User: The target is the lysozyme inhibitor LprI-like N-terminal domain-containing protein from Sphingomonas.

Target sequence: MDYRQCLCKVEKRADAEMVSQWRLTLAGLRKEDAENRREKANKPILVAGLLDSQRAWLKYRDAECNMVSSQAAGGTGYGELGAECSITLTRHRTEILRRRVDGLVRYLR

Starting minibinder: MASKEVEAKAREIKILLKRLEEMEKKLSKAPPSEARKYFQAMRRIRWDILEAIHELEELLENDPSEDGKEILKELKKKFDRLSD

This is the structural model for those sequences.
Amino acid sequence: MDYRQCLCKVEKRADAEMVSQWRLTLAGLRKEDAENRREKANKPILVAGLLDSQRAWLKYRDAECNMVSSQAAGGTGYGELGAECSITLTRHRTEILRRRVDGLVRYLR
Amino acid sequence: MASKEVEAKAREIKILLKRLEEMEKKLSKAPPSEARKYFQAMRRIRWDILEAIHELEELLENDPSEDGKEILKELKKKFDRLSD
């Protein structure tokens, strides 16, 4: 398996892990929003903020990794640097998403 | 009977699923130098679908219907097939 094929699989796995964590984070914040609704109306909706931040982050990841690829254009690492950029940013985002519900999960236990 | 809101969201998801299929066809025909842009476009469409599915789930939590639940199940099934 050549390095580019390995990177493609790793990038797909990192994205799948982020999707998996996002579903957990979404579910946790849905529960918090529902509790807030029962206790106090008119609070900001956490899920709306989560969706907004994810949309912005996805746009950021694409722009940043395209810039990384563009700077390498014509070099031997062109496609590989974009994939490495995507893997790194996606794994970091997954951790951020996890932290959004770490305290909530402990609280609800 | 599914609500108008459920039906509208379902139509949105169907449109996005069709767009995902069309982009996959473009990726399969793309030269290697262009494959990454189609891969990135497909990832964006998948996220749009995930968000729309979440919204449909929320609609059905607030106003449950058996027709709506079946629609959601079929859309998730198609999405899962396209994601493999």

Advisor: All the structures and changes in binding discussed here come from computation, not measurement.

User: If a variant with R44D and L50K were built, would it bind better than the starting design?

Advisor: Probably not; it is predicted to fall short. In the starting binder's second helix, L50 rests against the target's V19, while R44 has no regular partner. The variant has no reliable placement on the target. Lysine may suit that greasy spot poorly, but either swap could be responsible. The starting design remains the current lead.

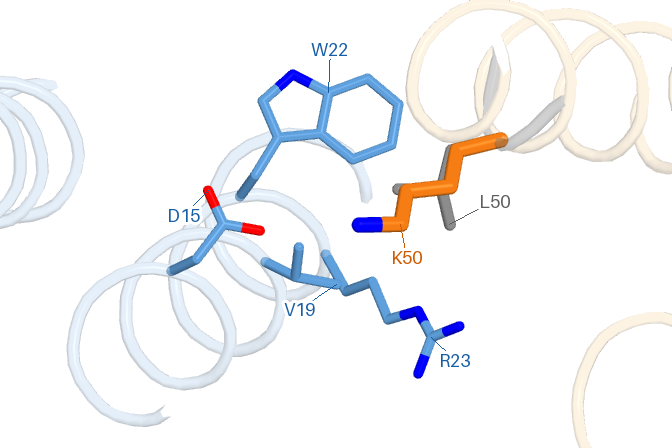
L50K overlaid on the earlier pose near target D15, V19, W22 and R23, with the old side chain gray, the new one orange and target residues blue. Here and below, any dashes link polar atoms that lie close in one sampled model; the description keeps to bonds found in a majority of the models.

User: Is F39Y an upgrade or a downgrade for binding?

Advisor: A predicted upgrade, and it becomes the current lead. F39, also in the second helix, lies against the target's E11 and K12. Tyrosine keeps that fit and adds a hydrogen bond to target D15, which plausibly explains the gain. The binder's R43 also picks up a salt bridge to D15.

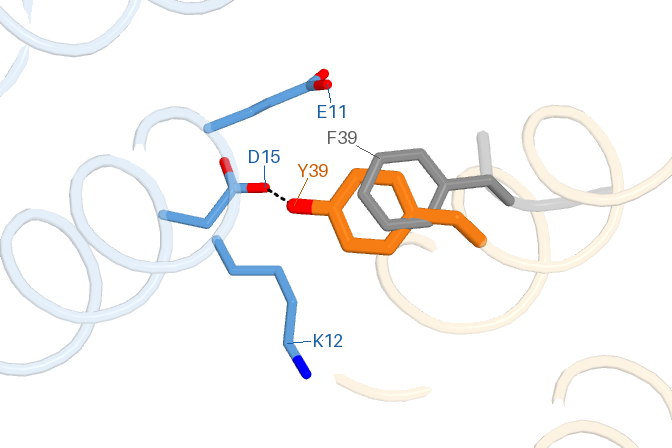
F39Y beside target E11, K12 and D15.

User: What happens to binding with W47L and E57D?

Advisor: It is predicted to deteriorate sharply, so neither swap is kept. The binder's W47 nestles among target M18, V19, W22, Q54 and L58, and its E57 forms a salt bridge with target R30. The variant finds no convincing pose. Leucine may underfill the tryptophan's site, or aspartate may be too short for the bridge; the pair leaves this open.

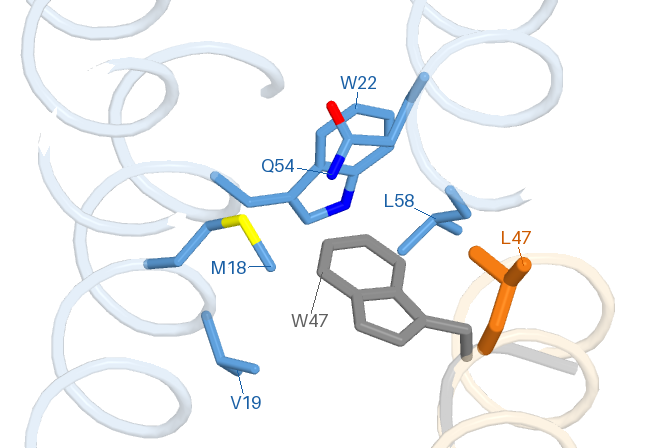
W47L overlaid on the earlier pose among target M18, V19, W22, Q54 and L58.

User: Might E51D be expected to bind more poorly?

Advisor: No, it is expected to bind better, and it becomes the current lead. Either acid at this second-helix position pairs with the target's R55. The binder's H54 and E57 even lose some packing against target R30, so the contacts don't explain the gain.

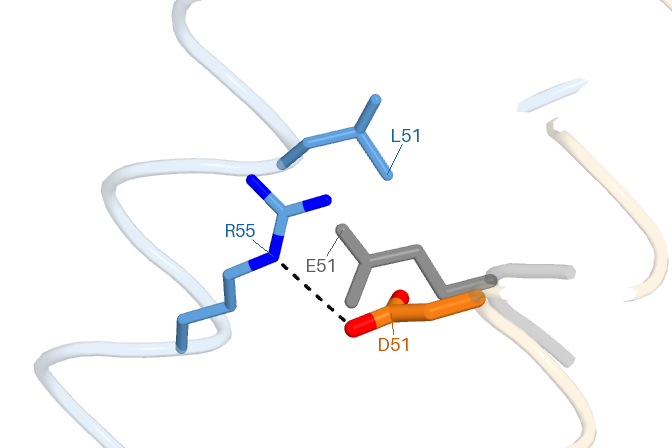
E51D with target L51 and R55.

User: Would Y39E make a stronger or a weaker candidate?

Advisor: Much weaker, according to the prediction, and it is dropped. The binder loses the ring that lies on target E11 and K12, along with the hydrogen bond to D15, and its placement becomes uncertain. Glutamate also brings negative charge close to E11 and D15, which may add repulsion.

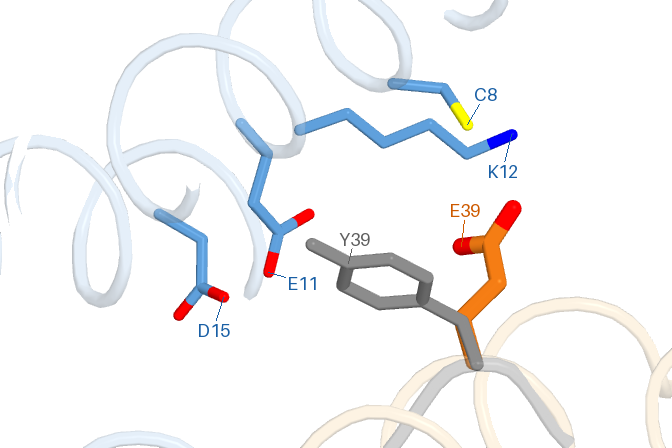
Y39E near target C8, E11, K12 and D15.

User: Does R36K with D80E give better affinity than the current lead?

Advisor: No, the predicted affinity is far poorer, and the lead stands. The binder's R36 bridges to target E11, hydrogen-bonds to the G82 backbone and lies against G82 and A83. Its D80, in the third helix, pairs with target R23. Both swaps preserve charge while changing shape or reach, yet no dependable pose emerges. This variant cannot separate their effects.

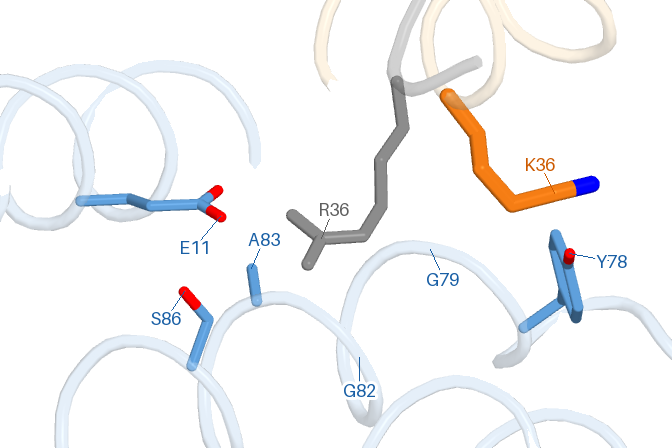
R36K overlaid on the earlier pose near target E11, Y78, G79, G82, A83 and S86.

User: Would an E57K variant beat the current lead?

Advisor: Probably not; it is modelled as falling far short and is discarded. The binder's E57 pairs with target R30, and lysine would put a positive charge opposite that arginine. Replacing attraction with repulsion is a likely reason the variant has no settled position.

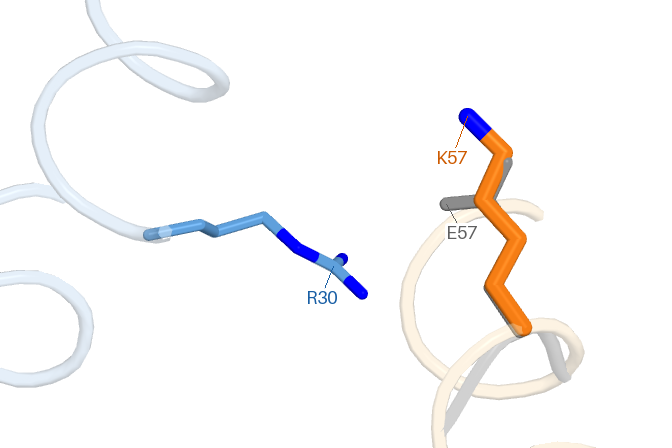
E57K overlaid on the earlier pose beside target R30.

User: Are R36Q and D51Q together an upgrade or a downgrade?

Advisor: A computed downgrade, so they are not kept. Binder positions 36 and 51 give up their salt bridges to target E11 and R55, and the pose shifts. Q36 now hydrogen-bonds to target N66 and S69, Q51 to target R23, and the binder's L27 and A30 reach target R4. Meanwhile, its Y39 loses hold of E11, K12 and D15. The new contacts apparently fail to compensate, though neither swap can be singled out.

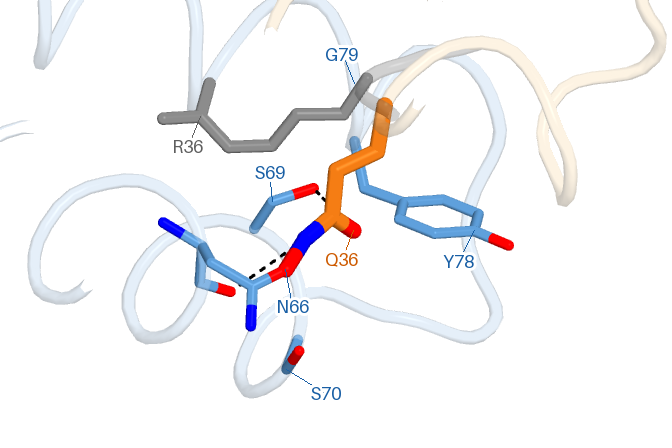
R36Q, with the old binder overlaid on the new pose, near target N66, S69, S70, Y78 and G79.

User: What happens when the binder carries D80E alone?

Advisor: Predicted binding deteriorates badly, and the swap is rejected. The binder's D80 pairs with target R23, whereas the glutamate version cannot be placed with confidence. The extra length may upset that geometry, although the contacts hardly explain so large a loss. Since D80E is this costly alone, the earlier double swap says little about R36K.

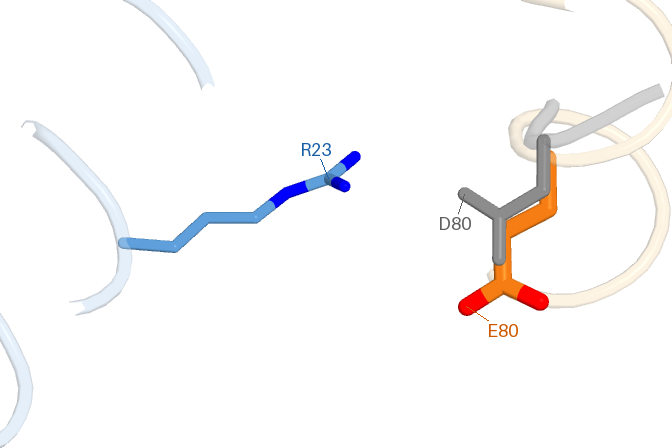
D80E beside target R23.

User: Might Y39I be expected to bind more poorly?

Advisor: Yes, much poorer binding is expected, so tyrosine stays. Isoleucine offers neither a flat ring for target E11 and K12 nor a hydroxyl for D15, and no clear pose results. Taken with phenylalanine and glutamate, this suggests that binder position 39 needs an aromatic shape more than mere greasiness.

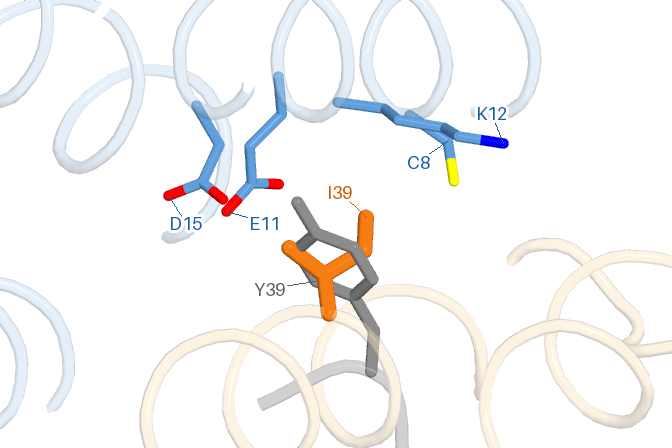
Y39I near target C8, E11, K12 and D15.

User: Is E57R a stronger or a weaker candidate?

Advisor: Far weaker in the prediction, and the lead is unchanged. Like lysine, arginine replaces the binder's acidic partner for target R30 with a positive charge, and the docking again becomes uncertain. Both results point to a preference for negative charge here.

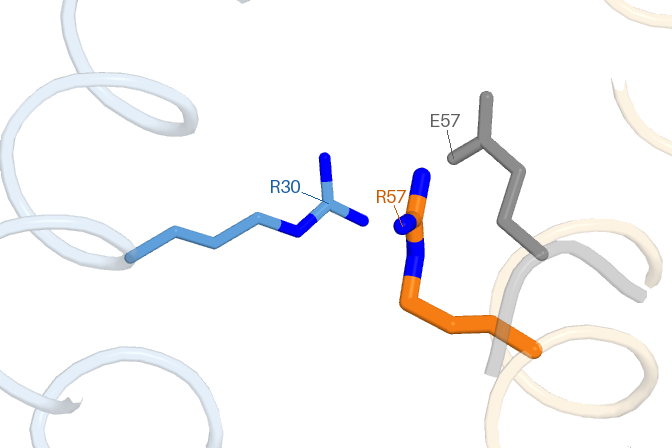
E57R beside target R30.

User: Does E61D improve affinity?

Advisor: No, computed affinity is about equal, so it is not carried forward. E61, late in the binder's second helix, has no lasting target contact. D61 forms a salt bridge with target R30, as does the binder's E58. With E57 already paired to that arginine in the lead, further partners may add little.

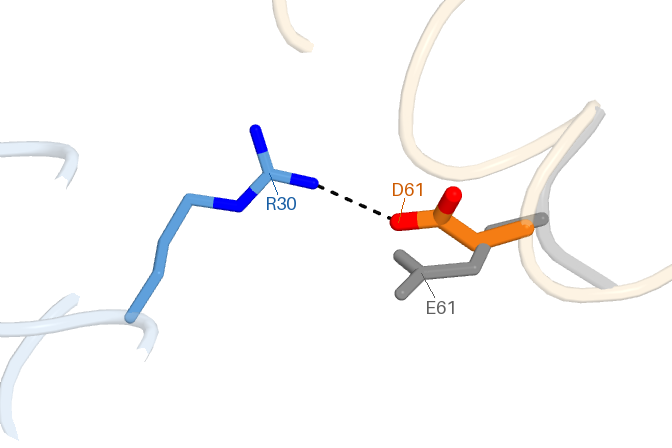
E61D beside target R30.

User: If Q40E and R43L were built together, would they beat the current lead?

Advisor: Most likely not; the prediction is far worse, and both are dropped. The binder's Q40 hydrogen-bonds to target N66. Its R43 bridges to target E11, D15 and D62 and hydrogen-bonds to S86, despite lying against the positive R61. The variant has no trustworthy pose. Removing a positive charge and adding a negative one near this acidic patch plausibly hurts, but their shares are unknown.

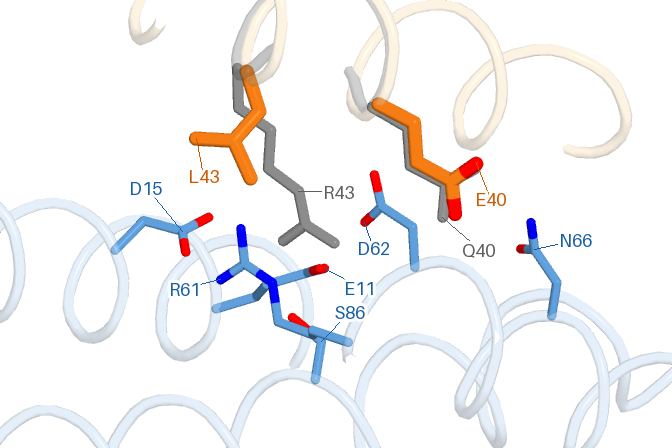
R43L and Q40E overlaid on the earlier pose near target E11, D15, R61, D62, N66 and S86.

User: Is L27M an upgrade or a downgrade?

Advisor: The prediction makes it an upgrade, and it becomes the current lead. Position 27 is in the binder's first helix, and neither leucine nor methionine touches the target consistently there. The contacts offer no explanation.

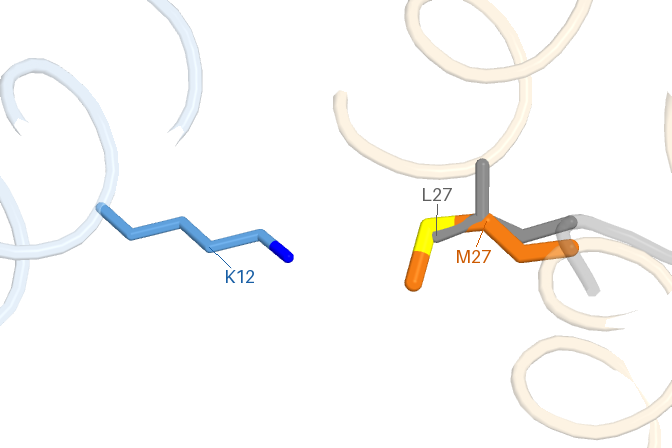
L27M with target K12.

User: What happens to binding with D51L and H54Q?

Advisor: It is predicted to improve, making this the current lead. Binder position 51 trades its salt bridge with target R55 for packing against target W22, Q54 and R55. At binder position 54, histidine touches target L26, R30 and L51 and hydrogen-bonds to R30. Glutamine keeps the L26 contact, has a backbone hydrogen bond with R30 and gains a hydrogen bond to W22.

Elsewhere, the binder's R44 settles against target L58, while its R43 loses the bridge to D62 and its L50 leaves V19. Closer packing around the target's W22 may outweigh those losses, but this variant cannot divide the credit.

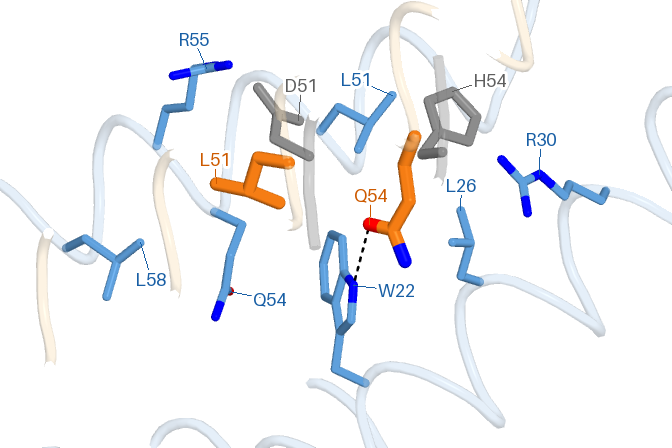
H54Q and D51L among target W22, L26, R30, L51, Q54, R55 and L58.

User: Might L51D be expected to bind more poorly?

Advisor: Yes, poorer binding is expected, so leucine stays. Aspartate restores its salt bridge to target R55 but gives up the packing on target W22, Q54 and R55. The binder's R44 also leaves target L58, and its E55 loses a bridge to R55. This isolates position 51: with glutamine at binder position 54, leucine's nonpolar fit seems worth more than aspartate's charge pairing.

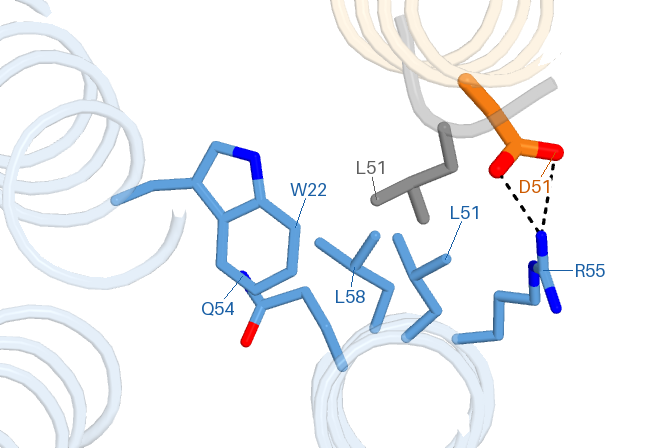
L51D near target W22, L51, Q54, R55 and L58.

User: Which design comes out best overall?

Advisor: The one carrying L27M, F39Y, E51L and H54Q relative to the start. It is predicted to bind far better than the starting design, with a confidently modelled interface.

Its sequence is: MASKEVEAKAREIKILLKRLEEMEKKMSKAPPSEARKYYQAMRRIRWDILLAIQELEELLENDPSEDGKEILKELKKKFDRLSD

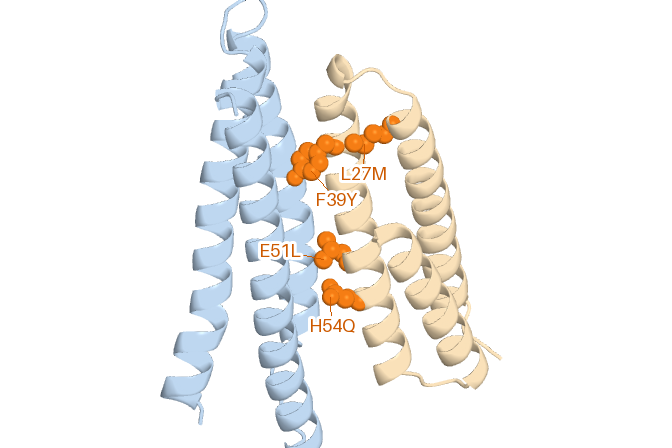
The whole final complex, with the target pale blue, the binder pale orange and side chains that differ from the start as orange spheres.

User: What does this target want from a binder?

Advisor: The predictions favor an interface carried mainly by the binder's second helix, with a nonpolar center and matched charges on either side. In the center, W47 lies among target M18, V19, W22 and L58, with leucine at binder position 51 and glutamine at 54 also meeting W22. On one side, tyrosine at 39 covers target E11 and K12 and hydrogen-bonds to D15, while arginines at 36, 43 and 44 serve the target's acidic E11, D15 and D62. On the other, glutamates at 57 and 58 face target R30.

The clearest single-swap evidence favors tyrosine at 39, leucine over aspartate at 51 and an acid at 57. Methionine at 27 is also favored, for unclear reasons. The case for W47, the arginines and the glutamine at 54 rests on contacts and paired swaps, so it is less certain. The predictions argue against a nonaromatic side chain at 39, a positive charge at 57 and lengthening D80 to glutamate, and they show no clear benefit from another acid reaching R30.